Engineer: The target is flavin reductase from Micromonospora: MRRPHLPLRPLWICAACARPWPCGEARVDLVRRYADDPAGLAGHLAGLLREATTDLDWICPEPPDPATIRRRFLGWSERMRHG

The starting nanobody, numbered sequentially rather than by an antibody scheme, is: EVQLVESGGGLVQPGGSLRLSCAASGRTENILMMAWYRQAPGKGRELVAGILGQIIIEYADSVKGRFTISRDNAKNTLYLQMNSLRPEDTAVYYCVAFAPSSDSDSGYGFDIVGYWGQGTLVTVSS

Structure prediction before any mutation:
């Protein structure tokens, strides 16, 4: 019985599958949870992006690349709304 | 790159105790976090406990109060003390070390990847 695909902070890997969060299952879960509130999803992900950037800057030898981490957190959700 | 070798698994009766060890070698200075995962037969893999440096950052709810994670940085060894074992704790236990990937093309080399051991079997049965 596996449990939720939530981020393991401060590394922001998925606690369940150990892939970078948000993993595929986390993305599906987020789309379902926010099915009636796409602006809410965007706002939620923007907040998480800010927290992840801070955490990763703290623990990694170099700060995360801003374009890469933005795409990781926000880019997939924009494509899902269009598709 | 990091290599991990687990030990300490075995057969134990319910209520018993085991201590798992995980020896890390290779580029251990790059390790940011270590953790134990487990996979029961026919089930997905789940996080048991994680430790960042000497700070414990996670225990699965099912093991809180019974399992203790610890790390000896001088020996590059991760431990899991398992007390009050139950049949549902039966699983292969994996050690994992999370470190930045040297292969990352994400720009600043910050993709964090897991390096996994081979696993050690824990069986809790009467």
């Amino acid at each position: 019985m596996r449990r939720p695909h939530l981020p393991l902070r401060p590394l922001w890997i998925c606690a369940a599958c150990a892939r970078p969060w948000p993993c595929g299952e986390a993305r599906v879960d987020l789309v379902r949870r926010y099915a009636d509130d796409p602006a809410g999803l965007a706002g939620h992900l923007a907040g998480l992006l800010r927290e992840a950037t801070t955490d990763l800057d703290w623990i990694c030898p170099e700060p995360p690349d801003p374009a890469t981490i933005r795409r990781r957190f926000l880019g997939w959700s924009e494509r899902m709304r269009h598709g | 790159e990091v290599q991990l070798v687990e030990s300490g698994g075995g057969l134990v009766q319910p209520g018993g105790s085991l201590r798992l060890s995980c020896a890390a070698s290779g580029r251990t200075e790059n390790i940011l976090m270590m953790a134990w995962y487990r996979q029961a037969p026919g089930k997905g893999r789940e996080l048991v406990a994680g430790i960042l440096g000497q700070i414990i950052i996670e225990y699965a709810d099912s093991v809180k109060g019974r399992f203790t994670i610890s790390r000896d940085n001088a020996k590059n060894t991760l431990y899991l003390q398992m007390n009050s074992l139950r049949p549902e704790d039966t699983a292969v236990y994996y050690c994992v070390a999370f470190a930045p990937s040297s292969d990352s093309d994400s720009g600043y080399g910050f993709d964090i990847v897991g390096y996994w051991g081979q696993g050690t079997l824990v069986t809790v049965s009467s």

Analyst: All structures and binding outcomes here are computed predictions, with no experiment behind them.

Engineer: What happens with binder substitutions Asn30 to Ser in CDR1 and Phe98 to Val in CDR3?

Analyst: Predicted binding is weaker. Asn30 has no steady contact, while Phe98 rests against the target's Leu11, Ile13 and Ala18. Valine may be too small to cover that hydrophobic patch, but the variant has no reliable pose and neither substitution is isolated.

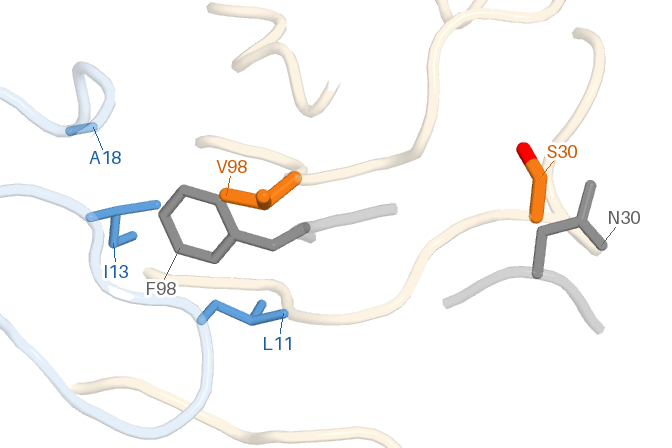
Phe98 to Val and Asn30 to Ser, old side chains gray and new orange, with target Leu11, Ile13 and Ala18 in blue. In every panel, a dashed line is a polar contact in that particular model; the discussion ignores those that don't recur across predictions.

Engineer: And Leu32 to Ser in CDR1, with Ile112 to Leu in CDR3?

Analyst: The pair comes out behind in the prediction. Leu32 normally meets target Ile59, and Ile112 meets target Leu11 and Cys60. Serine removes hydrophobic surface and leucine shifts the branching, so either could loosen the fit, though the new contacts are uncertain.

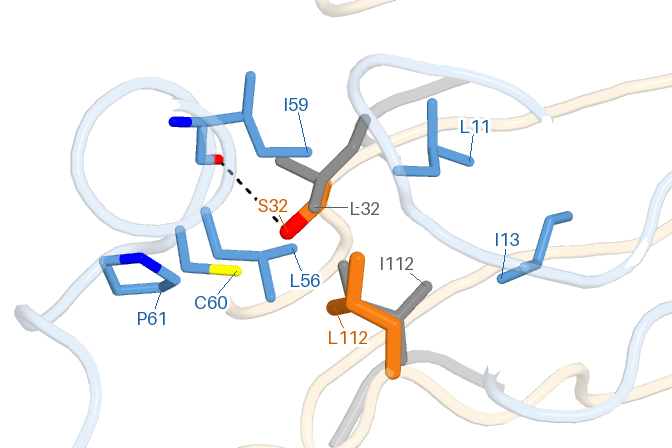
Ile112 to Leu and Leu32 to Ser, with target Leu11, Ile59 and Cys60.

Engineer: What about Pro100 to Leu in CDR3?

Analyst: Predicted affinity is about unchanged. Leucine lies against target Pro61 as proline does, while binder Leu32 loses touch with target Ile59. Either nonpolar side chain seems acceptable, and the starting sequence remains the working design.

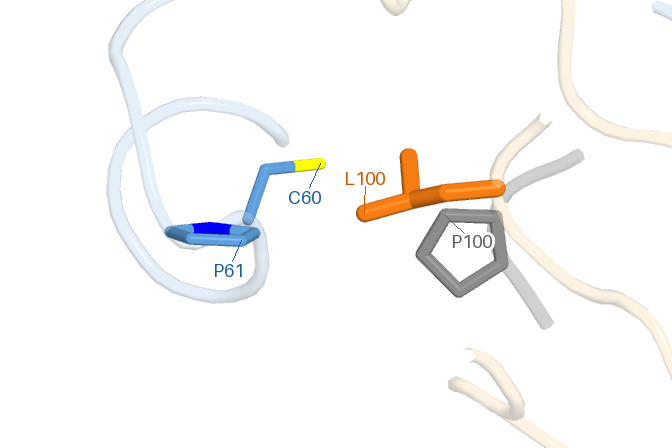
Pro100 to Leu, with target Cys60 and Pro61.

Engineer: How do Gly53 to Arg in CDR2 and Gly109 to His in CDR3 fare?

Analyst: Predicted binding is stronger, and both enter the working design. Neither glycine has a steady contact. Arg53 reaches target Ile59, lying against it and hydrogen bonding to its backbone, while His109 has no consistent partner in this model. Binder Asp111 also gains target Pro20, and binder Pro100 leaves target Pro61. Arginine's reach may help, but the two share the credit.

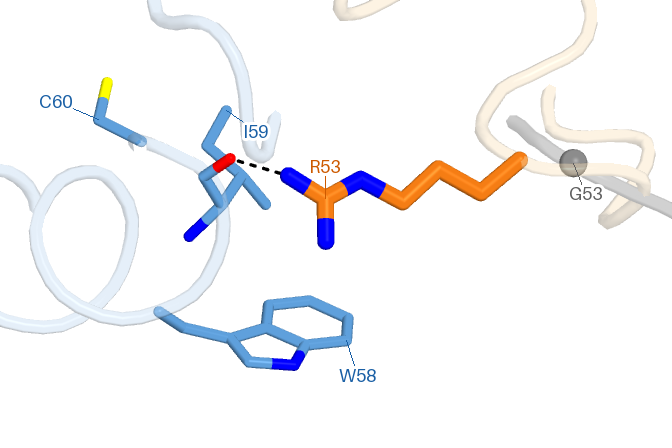
Gly53 to Arg, with target Trp58, Ile59 and Cys60.

Engineer: From there, Phe98 to Met and Tyr108 to Leu, both in CDR3?

Analyst: Predicted affinity falls. Tyr108 only grazes target Glu62, Asp65 and Thr68, whereas Phe98 covers target Leu11, Ile13 and Ala18. Flexible methionine may replace a flat ring poorly, though there is no dependable pose to confirm it.

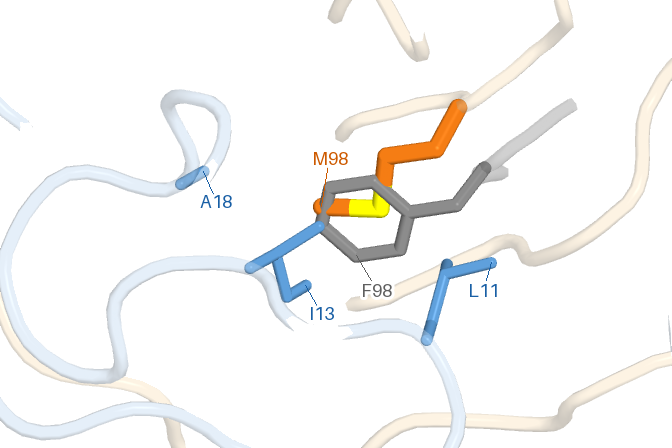
Phe98 to Met, with target Leu11, Ile13 and Ala18.

Engineer: What of Phe110 to Trp and Ile112 to Leu in the same loop?

Analyst: That variant is predicted to bind worse. Phe110 lies along target Cys60, Glu62, Pro63 and Pro64, and Ile112 now meets target Leu11 and Ile13. Both replacements stay hydrophobic, suggesting that shape matters, but their placement is unresolved.

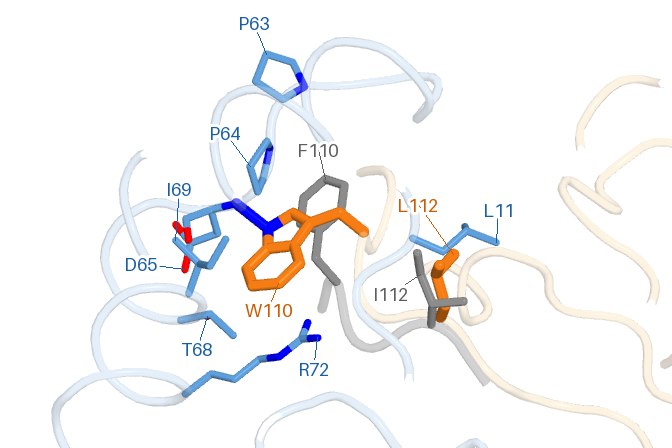
Phe110 to Trp and Ile112 to Leu, with target Leu11, Pro63, Pro64 and Asp65.

Engineer: Suppose we change Leu52 to Arg in CDR2 and Phe98 to Leu.

Analyst: Predicted binding is much weaker. Leu52 sits on target Pro10, a nonpolar partner with little to offer a charge, and position 98 again loses its ring beside target Leu11, Ile13 and Ala18. Either could be responsible, as the variant cannot be placed reliably.

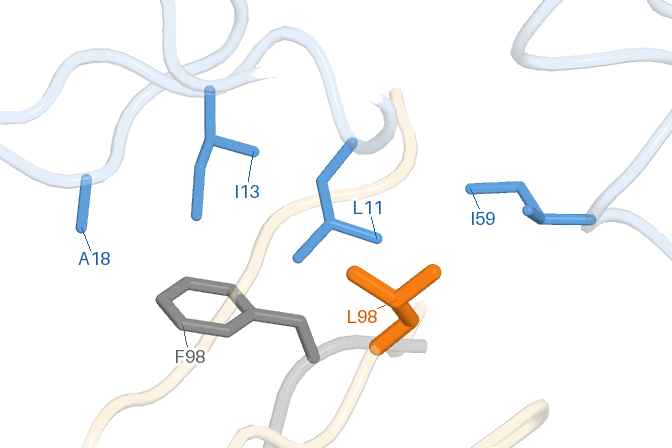
Phe98 to Leu, with target Leu11, Ile13, Ala18 and Ile59.

Engineer: And Ile112 to Glu alone?

Analyst: It is expected to be a weaker binder. Isoleucine nestles against target Leu11 and Ile13. The new pose is uncertain, but burying a carboxylate there would probably cost hydration without supplying a polar partner.

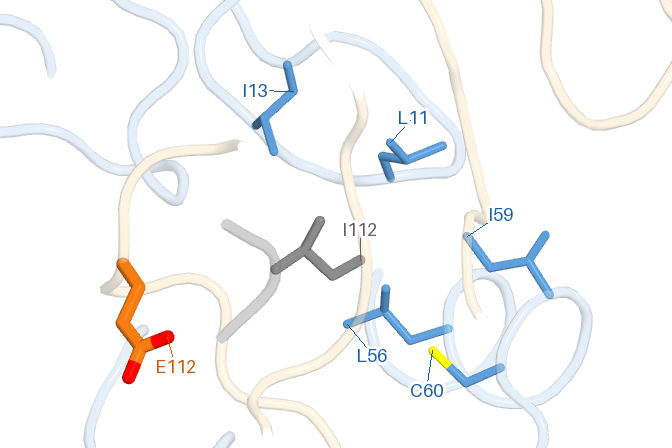
Ile112 to Glu, laid onto the earlier design's pose, with target Leu11, Ile13 and Leu56.

Engineer: What about Leu32 to Tyr with Ile112 to Asn?

Analyst: Predicted affinity falls sharply. A bulkier ring replaces the leucine on target Ile59, and a polar amide replaces the isoleucine on target Leu11 and Ile13. Both plausibly disturb hydrophobic packing, although no trustworthy arrangement emerges.

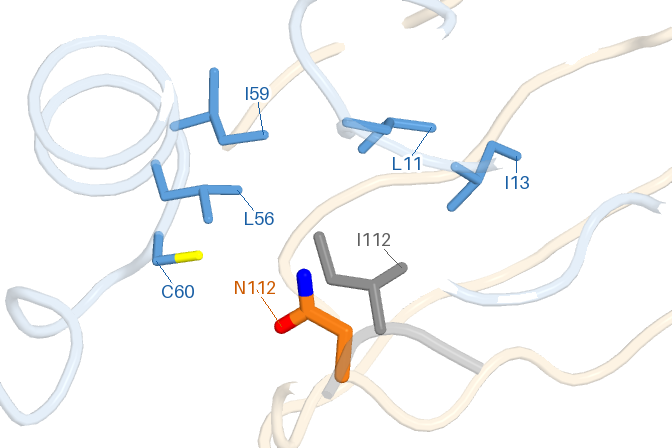
Ile112 to Asn, with target Leu11, Ile13 and Ile59.

Engineer: How does Met33 to Trp in CDR1 do?

Analyst: It comes out far behind in the prediction. Methionine fits against target Leu8 and Leu11. The variant's contacts are unclear, but a large, rigid indole probably cannot fit where the slender chain does.

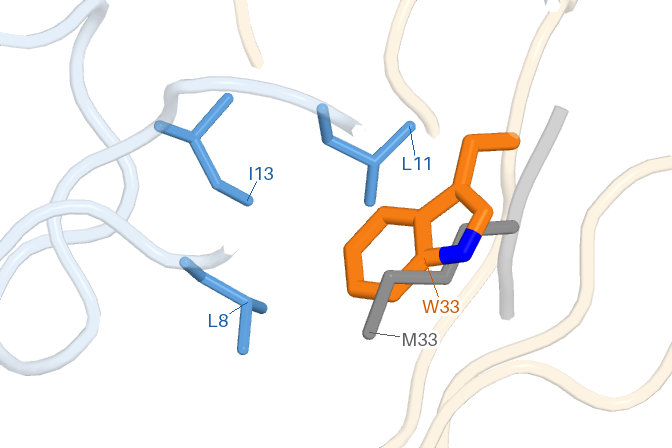
Met33 to Trp, with target Leu8, Leu11 and Ile13.

Engineer: And Leu32 to Phe, with Glu58 to Trp in CDR2?

Analyst: This pair is predicted to bind much worse. Leu32 contacts target Ile59, and binder Glu58 just brushes target Leu8. Aromatic bulk may crowd either site; without a credible pose, I cannot say which.

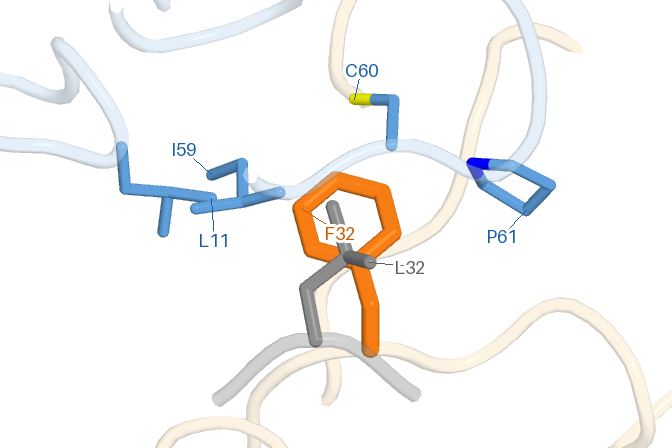
Leu32 to Phe, with target Leu11, Ile59, Cys60 and Pro61.

Engineer: What does Ser102 to Arg in CDR3 do?

Analyst: Predicted affinity rises, so Arg102 joins the working design. Serine has no steady contact, whereas arginine lightly touches target Glu62, suggesting charge attraction. The loop's packing also shifts: Pro100 gains target Cys60, Tyr108 gains target Pro63 and Pro64, and Phe110 leaves target Glu62 and Pro64. In the binder's framework, Leu47 loses target Leu8. The benefit may therefore be partly indirect.

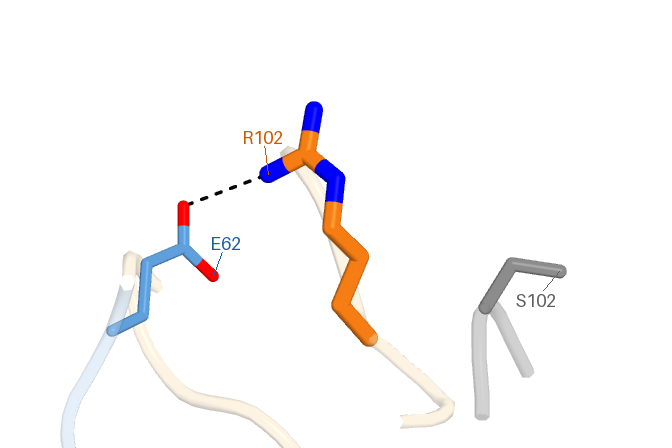
Ser102 to Arg, with the old binder laid onto the new pose and target Glu62 shown.

Engineer: Next, Tyr108 to Arg and His109 to Gly?

Analyst: Predicted binding is weaker. In the working design, Tyr108 spans target Pro63 through Pro66. His109 now lies against target Leu56, Cys60, Pro63 and Pro64, hydrogen bonds to the backbone of target Glu62 and Pro63, and pairs its own backbone with target Pro63 and Asp65. Arg108 holds no steady contact, and Gly109 only skims target Asp65. Binder Pro100 and Phe110 lose packing too, so the loop appears to loosen.

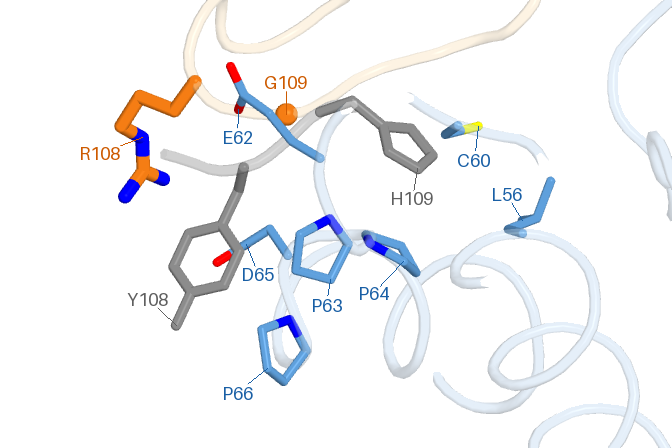
His109 to Gly and Tyr108 to Arg, with target Leu56, Cys60 and Glu62 through Pro66.

Engineer: What about Leu32 to His and Tyr108 to Trp?

Analyst: The result is expected to be a much weaker binder. Histidine brings polarity where leucine meets target Ile59, and tryptophan enlarges the ring along target Pro63 through Pro66. Either may fit poorly, but the modelled complex is too uncertain to tell.

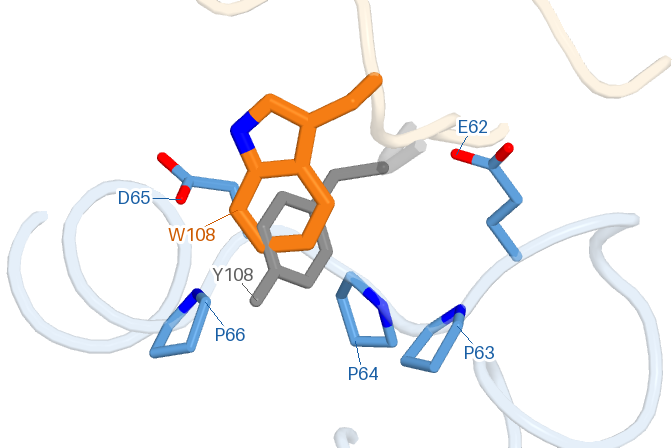
Tyr108 to Trp, with target Glu62 through Pro66.

Engineer: And Gly107 to Gln with Phe110 to Arg, both in CDR3?

Analyst: They come out ahead in the prediction and pass into the working design. Gln107 grazes target Glu62 and Pro63, just as glycine does. Arg110 only brushes target Asp65 and Thr68, where phenylalanine packs more fully. A positive charge may suit this acidic stretch, but the contacts do not explain the gain.

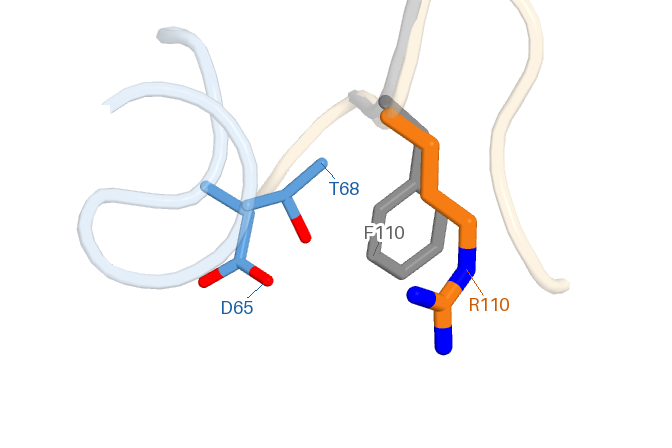
Phe110 to Arg, with target Asp65 and Thr68.

Engineer: How about Leu32 to Asn and Pro100 to Thr?

Analyst: Predicted affinity falls steeply. Asn32 trades packing against target Ile59 for a hydrogen bond to its backbone. Thr100 settles on target Cys60, which proline only grazes. Binder Leu52 and Arg53 gain contacts with target Ile59, and Ile112 exchanges target Leu56 for Leu11. However, Asp111 loses target Pro20 and its salt bridge to target Arg72. The losses apparently outweigh the new contacts.

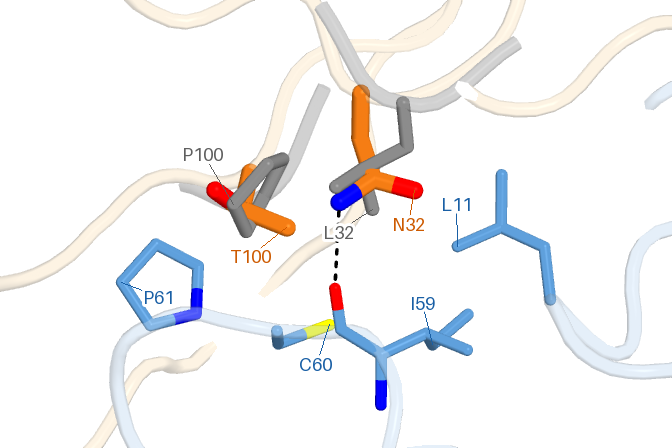
Leu32 to Asn and Pro100 to Thr, with target Ile59, Cys60 and Pro61.

Engineer: What happens with His109 to Arg and Asp111 to His in CDR3?

Analyst: Predicted binding is far weaker. Arg109 keeps none of histidine's packing or hydrogen bonds. His111 still meets target Pro20 but lacks the negative charge that pairs with target Arg72. Tyr108 loses target Pro63 and Pro64, and the salt bridge to target Glu62 passes from Arg102 to Arg110. Ile112 gains target Leu11, seemingly too little compensation.

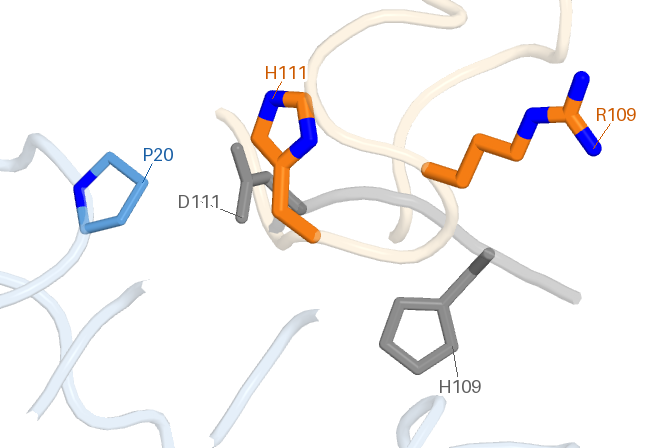
His109 to Arg and Asp111 to His, with the old binder laid onto the new pose and target Pro20 shown.

Engineer: And Tyr108 to Arg with Arg110 to Leu?

Analyst: The variant is predicted to bind worse. Arg108 retains only target Asp65 from tyrosine's broad contact, while Leu110 meets target Glu62 instead of brushing Asp65 and Thr68. Arg53 gains a hydrogen bond to target Ile59, and Ile112 reaches target Leu11. But His109 loses target Cys60 and hydrogen bonds to target Glu62 and Pro63. Tyrosine may help seat its neighbour, though no trial isolates that effect.

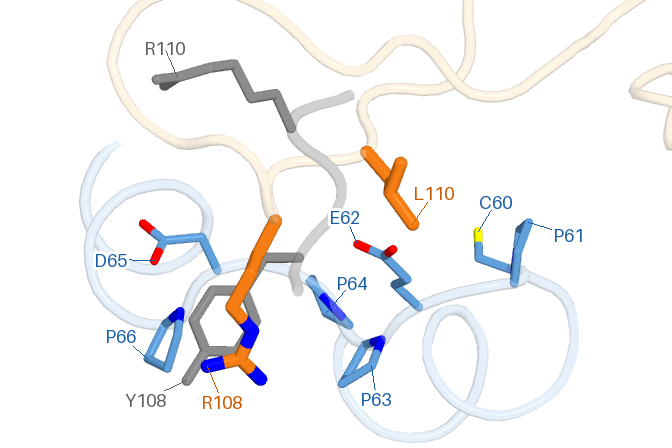
Tyr108 to Arg and Arg110 to Leu, with target Cys60 through Pro66.

Engineer: Which design is best overall?

Analyst: The one carrying Gly53 to Arg, Ser102 to Arg, Gly107 to Gln, Gly109 to His and Phe110 to Arg. It is predicted to bind far better than the start, with moderate confidence in the interface: EVQLVESGGGLVQPGGSLRLSCAASGRTENILMMAWYRQAPGKGRELVAGILRQIIIEYADSVKGRFTISRDNAKNTLYLQMNSLRPEDTAVYYCVAFAPSRDSDSQYHRDIVGYWGQGTLVTVSS

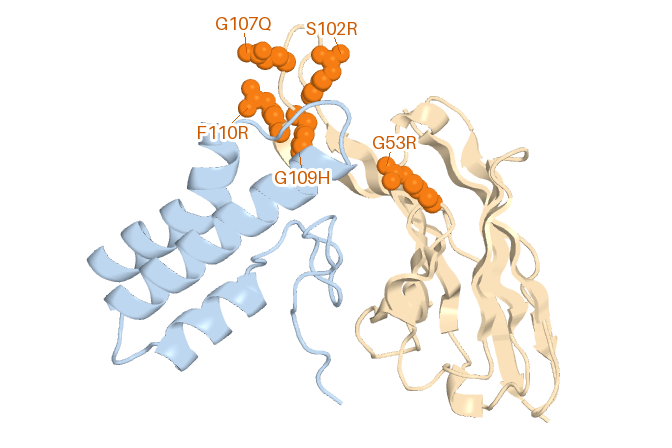
The final complex, target pale blue and binder pale orange, with side chains that differ from the start as orange spheres.

Engineer: So what does this target want from a binder?

Analyst: The predictions favor closely sized hydrophobic side chains: Leu32 on target Ile59, Met33 on target Leu8 and Leu11, Leu52 on target Pro10, Phe98 on target Leu11, Ile13 and Ala18, and Ile112 on target Ile13 and Leu56. The unvaried framework adds Tyr37, Leu47 and Trp116 around target Ala15 and Ala18, and Glu46 pairs with target Arg3.

Along the target's acidic, proline-rich stretch from Glu62 to Pro66, they favor Tyr108 for ring packing and His109 for packing and hydrogen bonds to the backbone. They also favor complementary charges, with Arg102 opposite target Glu62 and Asp111 opposite target Arg72. Arg53, Gln107 and Arg110 are retained but have no firm contact in the final model.

They disfavor tryptophan's bulk at binder position 33 and a negative charge at 112. On the less direct evidence of paired substitutions, they also disfavor polar or aromatic replacements for Leu32, removing the ring at 98, and replacing Tyr108, His109 or Asp111.